Mutating a nanobody against a DUF2087 domain-containing protein

The target is a DUF2087 domain-containing protein: MEIIKFPFDSVAFFERCVRNKTIPRNDFEKQAILMRLIEDFKDDTFYSEQDVDGSIKKYFEDYALLRREFVNFGYMGRDASGAKYWVTKRKLTKEDVSKNTILRRHAKVFGVLDEK

The starting nanobody, numbered sequentially like the target, is: QVQLVESGGGLAKPGGSLRLSCVATGTSISNAVLGWYRQAPGKDRELVAEITGTDITNYADSVKGRFTISRDDAKNAVYLQMSDLKSEDTAVYYCNILKVIRSGGRREPVNYWGQGTRVTVSS

In silico complex, binder last:
Amino acid sequence: MEIIKFPFDSVAFFERCVRNKTIPRNDFEKQAILMRLIEDFKDDTFYSEQDVDGSIKKYFEDYALLRREFVNFGYMGRDASGAKYWVTKRKLTKEDVSKNTILRRHAKVFGVLDEK
Amino acid sequence: QVQLVESGGGLAKPGGSLRLSCVATGTSISNAVLGWYRQAPGKDRELVAEITGTDITNYADSVKGRFTISRDDAKNAVYLQMSDLKSEDTAVYYCNILKVIRSGGRREPVNYWGQGTRVTVSS
Repeated sequence: MEIIKFPFDSVAFFERCVRNKTIPRNDFEKQAILMRLIEDFKDDTFYSEQDVDGSIKKYFEDYALLRREFVNFGYMGRDASGAKYWVTKRKLTKEDVSKNTILRRHAKVFGVLDEK
Repeated sequence: QVQLVESGGGLAKPGGSLRLSCVATGTSISNAVLGWYRQAPGKDRELVAEITGTDITNYADSVKGRFTISRDDAKNAVYLQMSDLKSEDTAVYYCNILKVIRSGGRREPVNYWGQGTRVTVSS
């Protein structure tokens, strides 16, 4: 399993996005945001929607968008009722990127995938 | 192998009380969501009460104010104190543990169930 390393300073990038109150439109850059946010959640814990939103709200105003992106990109799972969230992964793999058409296209701008 | 052992069921009169206990072995209940479900004959299993790893509780409307769920992580146990019992509380009661289990690089929720304990409320 090969882990993606960002070709930019992801800590500085996150801080800049928080300061500027912006969420990147590029889905690969968005992974750096999601990977930092997921660090605030424990592996063995179920969270309510309110818990997830409350954590994201510390950094970004559009917490509902980022909560959906946690699920969309597979950092969190959610039950059918939406009552419970849990951490599914913490790291982005080359497989994750290769399987998502838009994410793969956006990641190519950064040269992080082997061409096949 | 995970085992859940329920106890405390039986016969009660309307207005009476029972205390259900569930002790887990083979896994820790720490951080897990613990629950009691019940199933009456011919009906779907329904949530009665649950308690999170941070002690947040949730109850079915039909039991609010009458039932209390609690946990004792040191004893690896979950309890249901049932008071002011009614005939409609008659059911088989099941202990449930919902845990996030790590499998390789992924995490997924898993439910563990007890065998059930029968509660009968009749005059």

All structures and binding outcomes here are computed predictions, not measurements.

Problem 1. The binder's P109, in CDR3, rests against target F46 and W86. With P109->Y, would the complex be more or less stable?

Solution. It is predicted to be far less stable, and no reliable binding position emerges. Tyrosine may be too bulky here, and proline's rigid ring may also shape the loop. The starting design remains the reference, the best design so far, on which each trial builds.

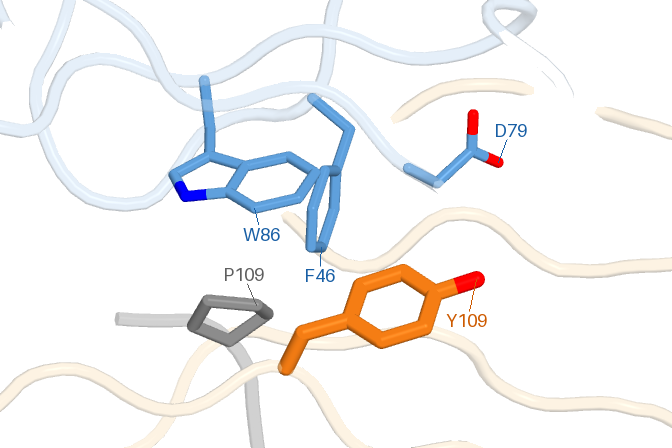
P109->Y beside target F46, D79 and W86, with the old side chain gray, the new one orange and target residues blue. Throughout, dashed lines are the polar contacts of just the one model drawn; only those that persist from model to model count as bonds in the text.

Problem 2. Binder T54 has no stable contact. Binder R107 forms a salt bridge with target D43, touches V87, T88 and the similarly charged R90, and shares a backbone hydrogen bond with T88. Is T54->P with R107->Y likely to gain or lose affinity?

Solution. It is likely to lose affinity, so both mutations are dropped. Y107 keeps the backbone bond and hydrogen-bonds to target D43, P54 adds no contact, and binder P109 loses target F46. The missing salt bridge or a proline-distorted CDR2 could be responsible.

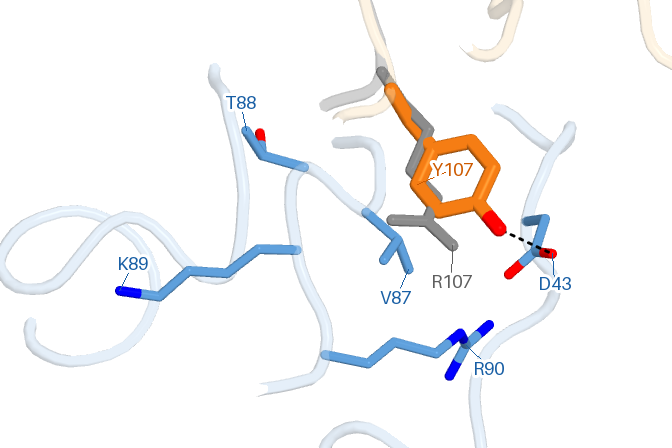
R107->Y near target D43, V87, T88 and R90.

Problem 3. The binder's G53, in CDR2, makes no lasting contact. Does the G53->N variant still hold onto the target as well as before?

Solution. Yes, and it is predicted to hold even better. N53 hydrogen-bonds to target T45 and the backbone of F46, while binder N31 gains contact with T45. The amide probably helps by reaching polar partners that glycine cannot. This variant becomes the reference.

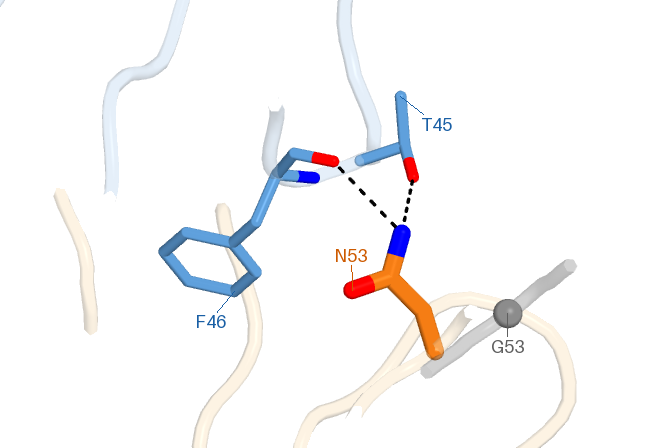
G53->N beside target T45 and F46.

Problem 4. The binder's N31, in CDR1, hydrogen-bonds to target D44 and lies against D44 and T45. How does the N31->D variant bind compared with the reference?

Solution. It is expected to bind more weakly and is set aside. D31 only grazes target D44, T45 and F46. Aspartate lacks asparagine's side-chain hydrogen-bond donor, and its negative charge probably repels D44.

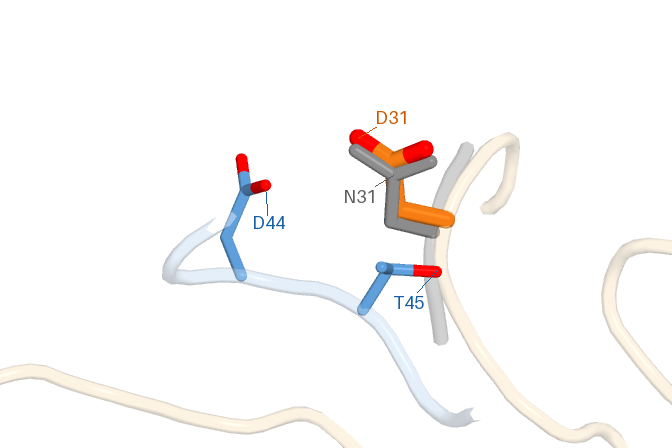
N31->D beside target D44 and T45.

Problem 5. In the binder's CDR3, R102 hardly reaches target D43, and G105 just brushes T88. Is R102->Q with G105->Y deleterious to binding?

Solution. No, the pair is predicted to be about neutral. Q102 stays marginal to target D43, while Y105 meets target M1. An added contact evidently does not guarantee a gain, and the reference is unchanged.

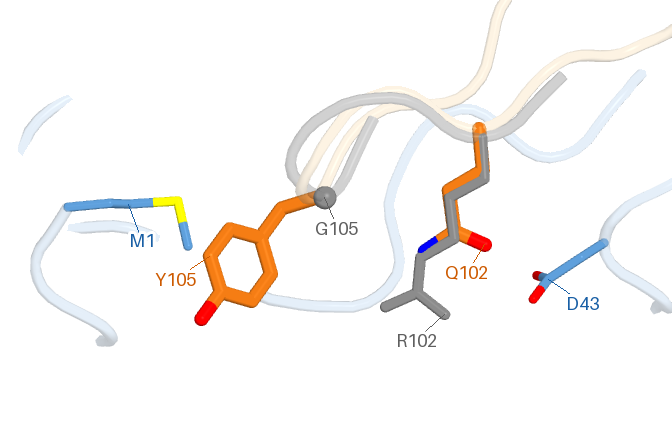
G105->Y and R102->Q with target M1 and D43.

Problem 6. Binder N53 hydrogen-bonds to target T45 and the F46 backbone, while V100, in CDR3, nestles against target D44, F46 and W86. Would N53->D with V100->N make the complex more or less stable?

Solution. Much less stable, by prediction, and neither mutation is kept. The binder cannot be placed with confidence. Asparagine may suit the aromatic surface poorly, and aspartate may forfeit a hydrogen bond, but this trial cannot separate the effects.

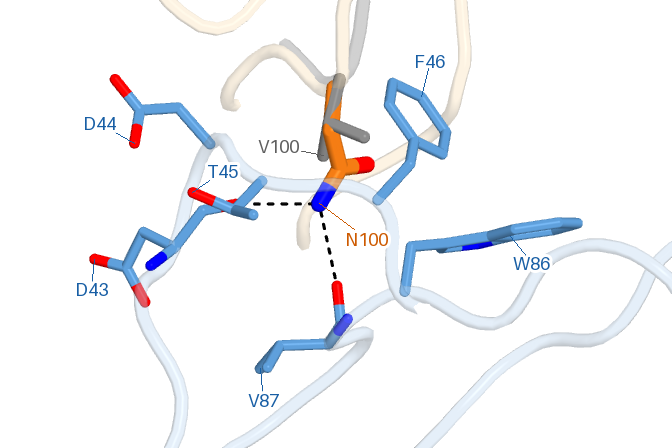
V100->N among target D44, T45, F46 and W86.

Problem 7. The binder's E50, in CDR2, forms a salt bridge with target K84. Binder R107 forms another with target D43 and touches V87, T88 and R90. Is E50->T with R107->F likely to gain or lose affinity?

Solution. A loss is predicted, so the reference stands. T50 has no steady partner, while F107 touches target D43, V87 and T88 and preserves the backbone bond to T88. Both salt bridges disappear, which plausibly explains the decline, though the share of each is unknown.

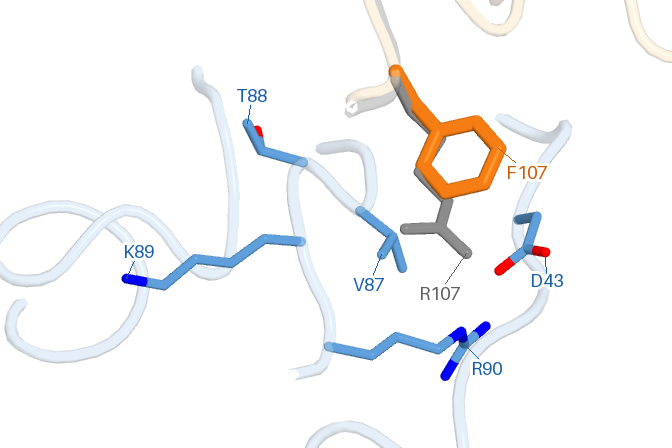
R107->F near target D43, V87, T88 and R90.

Problem 8. Binder V100 sits against target D44, F46 and W86. Does the V100->P variant hold onto the target as well as before?

Solution. No, its predicted hold is far weaker, with no dependable bound arrangement, so V100 stays. Although nonpolar, proline restricts the backbone and removes its amide hydrogen, which may deform CDR3 where it meets the target's aromatic rings.

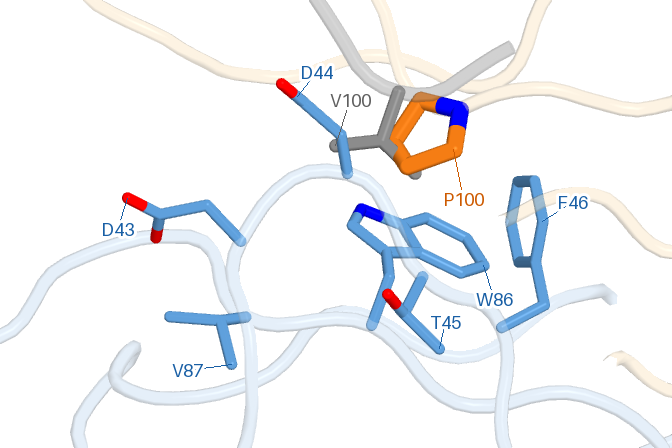
V100->P among target D44, T45, F46 and W86.

Problem 9. Binder T52 and E108 lack stable contacts, while R107 pairs with target D43 and lies along V87, T88 and R90. How does a variant with T52->W, R107->Y and E108->G bind compared with the reference?

Solution. It is modelled as binding more tightly, and all three mutations enter the reference. W52, in CDR2, spreads over target F46, Y47, S48 and K84. Y107 hydrogen-bonds to target D43 and retains the T88 backbone bond, while G108 skims W86. Binder N31 trades packing against target T45 for a backbone hydrogen bond, V100 gains contact with T45, and N53 loses its bond to F46. Tryptophan's broad ring is a plausible source of the gain, but this trial alone cannot establish that.

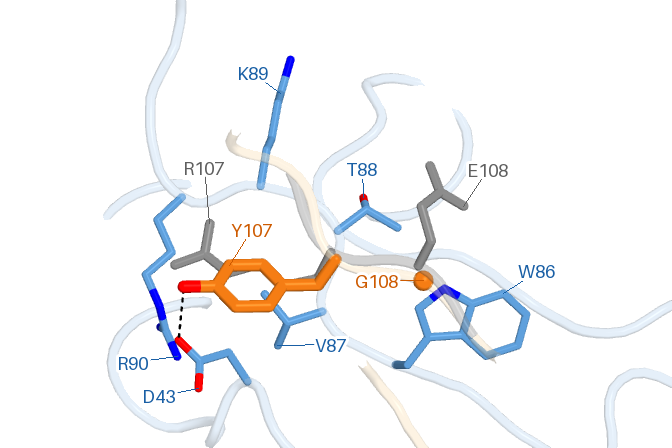
R107->Y and E108->G near target D43, W86, T88 and R90.

Problem 10. The binder's V33, in CDR1, contacts target F46 and K84. Is V33->A deleterious to binding?

Solution. Yes, it is predicted to be deleterious and is discarded. A33 reaches target F46 but not K84, and binder N31 and V100 lose their links to target T45. The smaller side chain probably leaves a gap that loosens the surrounding interface.

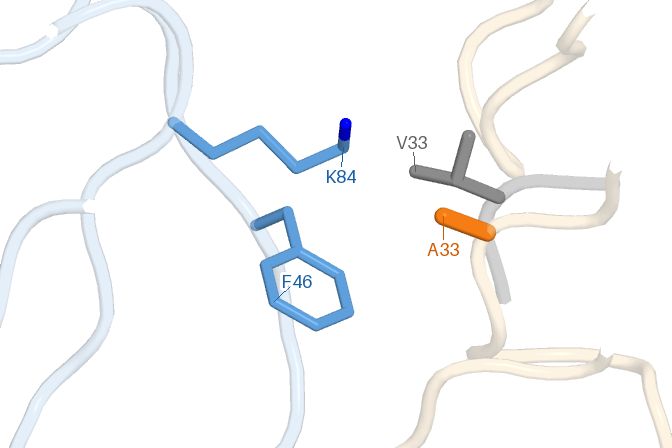
V33->A beside target F46 and K84.

Problem 11. Neither I101 nor R102, in the binder's CDR3, consistently touches the target. If I101->V and R102->A went in, would the complex be more or less stable?

Solution. It is computed to be more stable, and this variant becomes the reference. V101 and A102 make no steady contact either, so contacts do not explain the improvement. An effect on loop shape is possible.

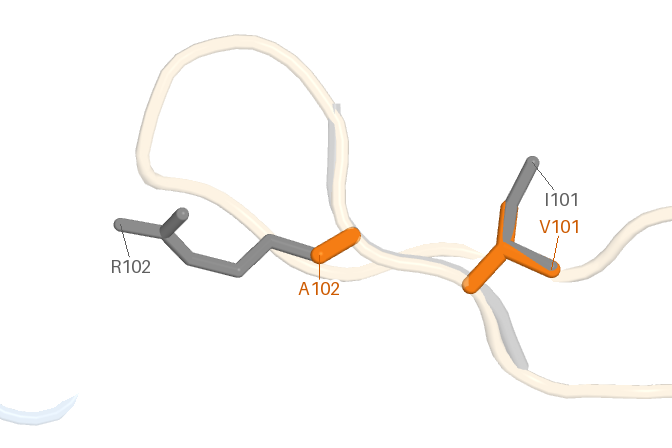
I101->V and R102->A, with no target residue close enough to draw.

Problem 12. Binder V33 touches target F46 and K84. Binder R106 forms a salt bridge with target D96 and lies against the positive K89. Binder Y107 hydrogen-bonds to target D43 and the T88 backbone and touches V87. Are V33->L, R106->S and Y107->H together likely to raise or lower affinity?

Solution. They are expected to lower it greatly, and none is retained. L33 keeps only target K84, S106 scarcely reaches T88, and H107 merely brushes W86, V87 and T88. Binder N31 and V100 also lose some packing. The CDR3 loop seems to lose its anchors, and leucine may fit poorly, but no single mutation can be blamed.

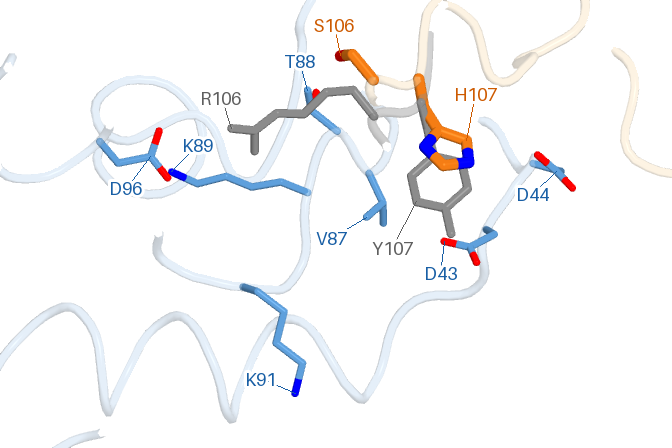
Y107->H and R106->S near target D43, T88, K89 and D96.

Problem 13. Binder W52 covers target F46, Y47, S48 and K84. Does the W52->T variant hold on as well as before?

Solution. No, it is predicted to hold on less well, so W52 stays. T52 makes no lasting contact. Binder N31 regains packing with target T45, and N53 its bond to the F46 backbone, without making up the loss. This reversal isolates position 52 and suggests that tryptophan's coverage contributes to the gain in trial 9.

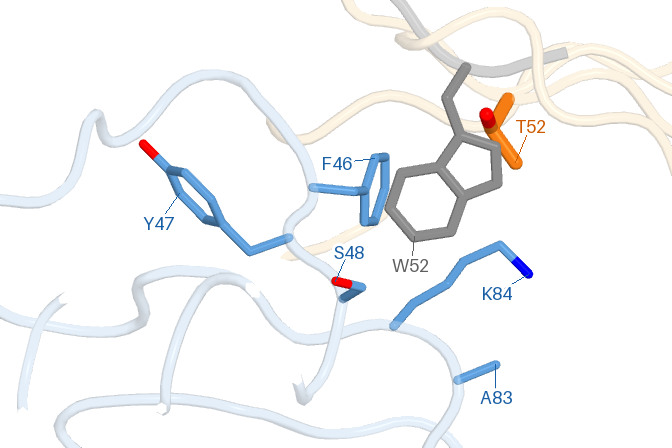
W52->T beside target F46, Y47, S48 and K84.

Problem 14. Binder W52 lies across target F46, Y47, S48 and K84, and binder P109 meets F46 and W86. How does W52->F with P109->L compare with the reference in binding?

Solution. Predicted binding is much weaker, and the reference stands. Both new residues keep their predecessors' partners. Binder I56 and A102 gain contact with target S48 and D43 respectively, while binder V100 leaves T45 and R106 leaves K89. These shifts do not clearly explain so large a loss. Removing proline may alter the loop, consistent with trial 1, though the smaller ring at 52 could also matter.

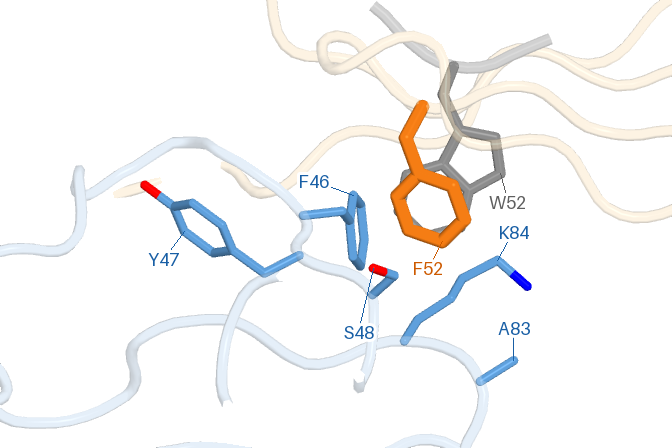
W52->F beside target F46, Y47, S48 and K84.

Problem 15. In the binder's CDR3, L98 touches target F46 and K84, and P109 touches F46 and W86. Is L98->V with P109->R deleterious to binding?

Solution. Yes, the prediction is strongly unfavorable, and both are dropped. R109 keeps both aromatic partners and adds a salt bridge with target D79, but V98 loses target K84 and binder V100 loses T45. Reduced packing, lost proline rigidity or both probably outweigh the new charge pair.

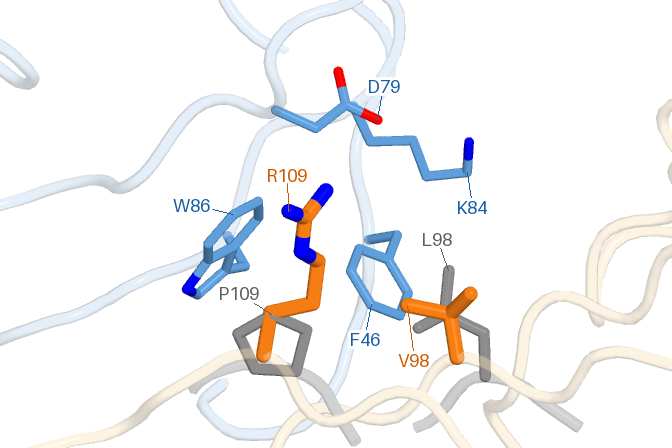
P109->R and L98->V near target F46, D79, K84 and W86.

Problem 16. Binder N31 touches and hydrogen-bonds to target D44 and has a backbone hydrogen bond to T45. Would N31->H make the complex more or less stable?

Solution. It is predicted to be about equally stable, so the reference keeps N31. H31 still touches target D44, but both hydrogen bonds vanish, as does binder V100's contact with T45. Those bonds appear dispensable here, suggesting that aspartate's charge is the larger difficulty in trial 4.

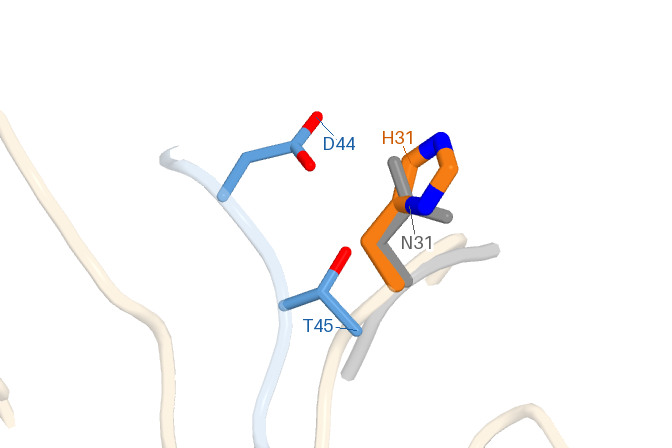
N31->H beside target D44 and T45.

The best design overall comes from trial 11 and carries T52->W, G53->N, I101->V, R102->A, R107->Y and E108->G. It is predicted to bind far better than the start, with a confidently modelled interface.

Its sequence is: QVQLVESGGGLAKPGGSLRLSCVATGTSISNAVLGWYRQAPGKDRELVAEIWNTDITNYADSVKGRFTISRDDAKNAVYLQMSDLKSEDTAVYYCNILKVVASGGRYGPVNYWGQGTRVTVSS

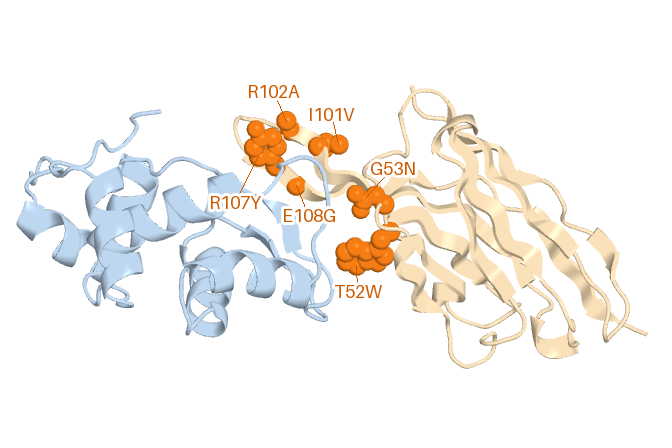
The final complex, with the target pale blue, the binder pale orange and side chains that differ from the start as orange spheres.

The predictions favor a binder that surrounds target F46 and nearby K84 and W86 with well-fitted nonpolar side chains: a broad tryptophan at 52, valines at 33 and 100, leucine at 98 and proline at 109. Around these, the favored design pairs binder E50 with target K84 and binder R106 with target D96, while binder N53 hydrogen-bonds to T45 and Y107 to D43 and the T88 backbone. Evidence for binder positions 50, 98, 106 and 107 comes only from combined mutations, as does the preference for smaller residues at 101 and 102. Position 31 accepts asparagine or histidine.

The predictions argue against placing a negative charge beside target D44, shrinking binder V33 or W52 to a small residue, putting proline at 100, or giving up several polar anchors at once. Every variant that replaces binder P109 fares far worse, even one that gains a salt bridge.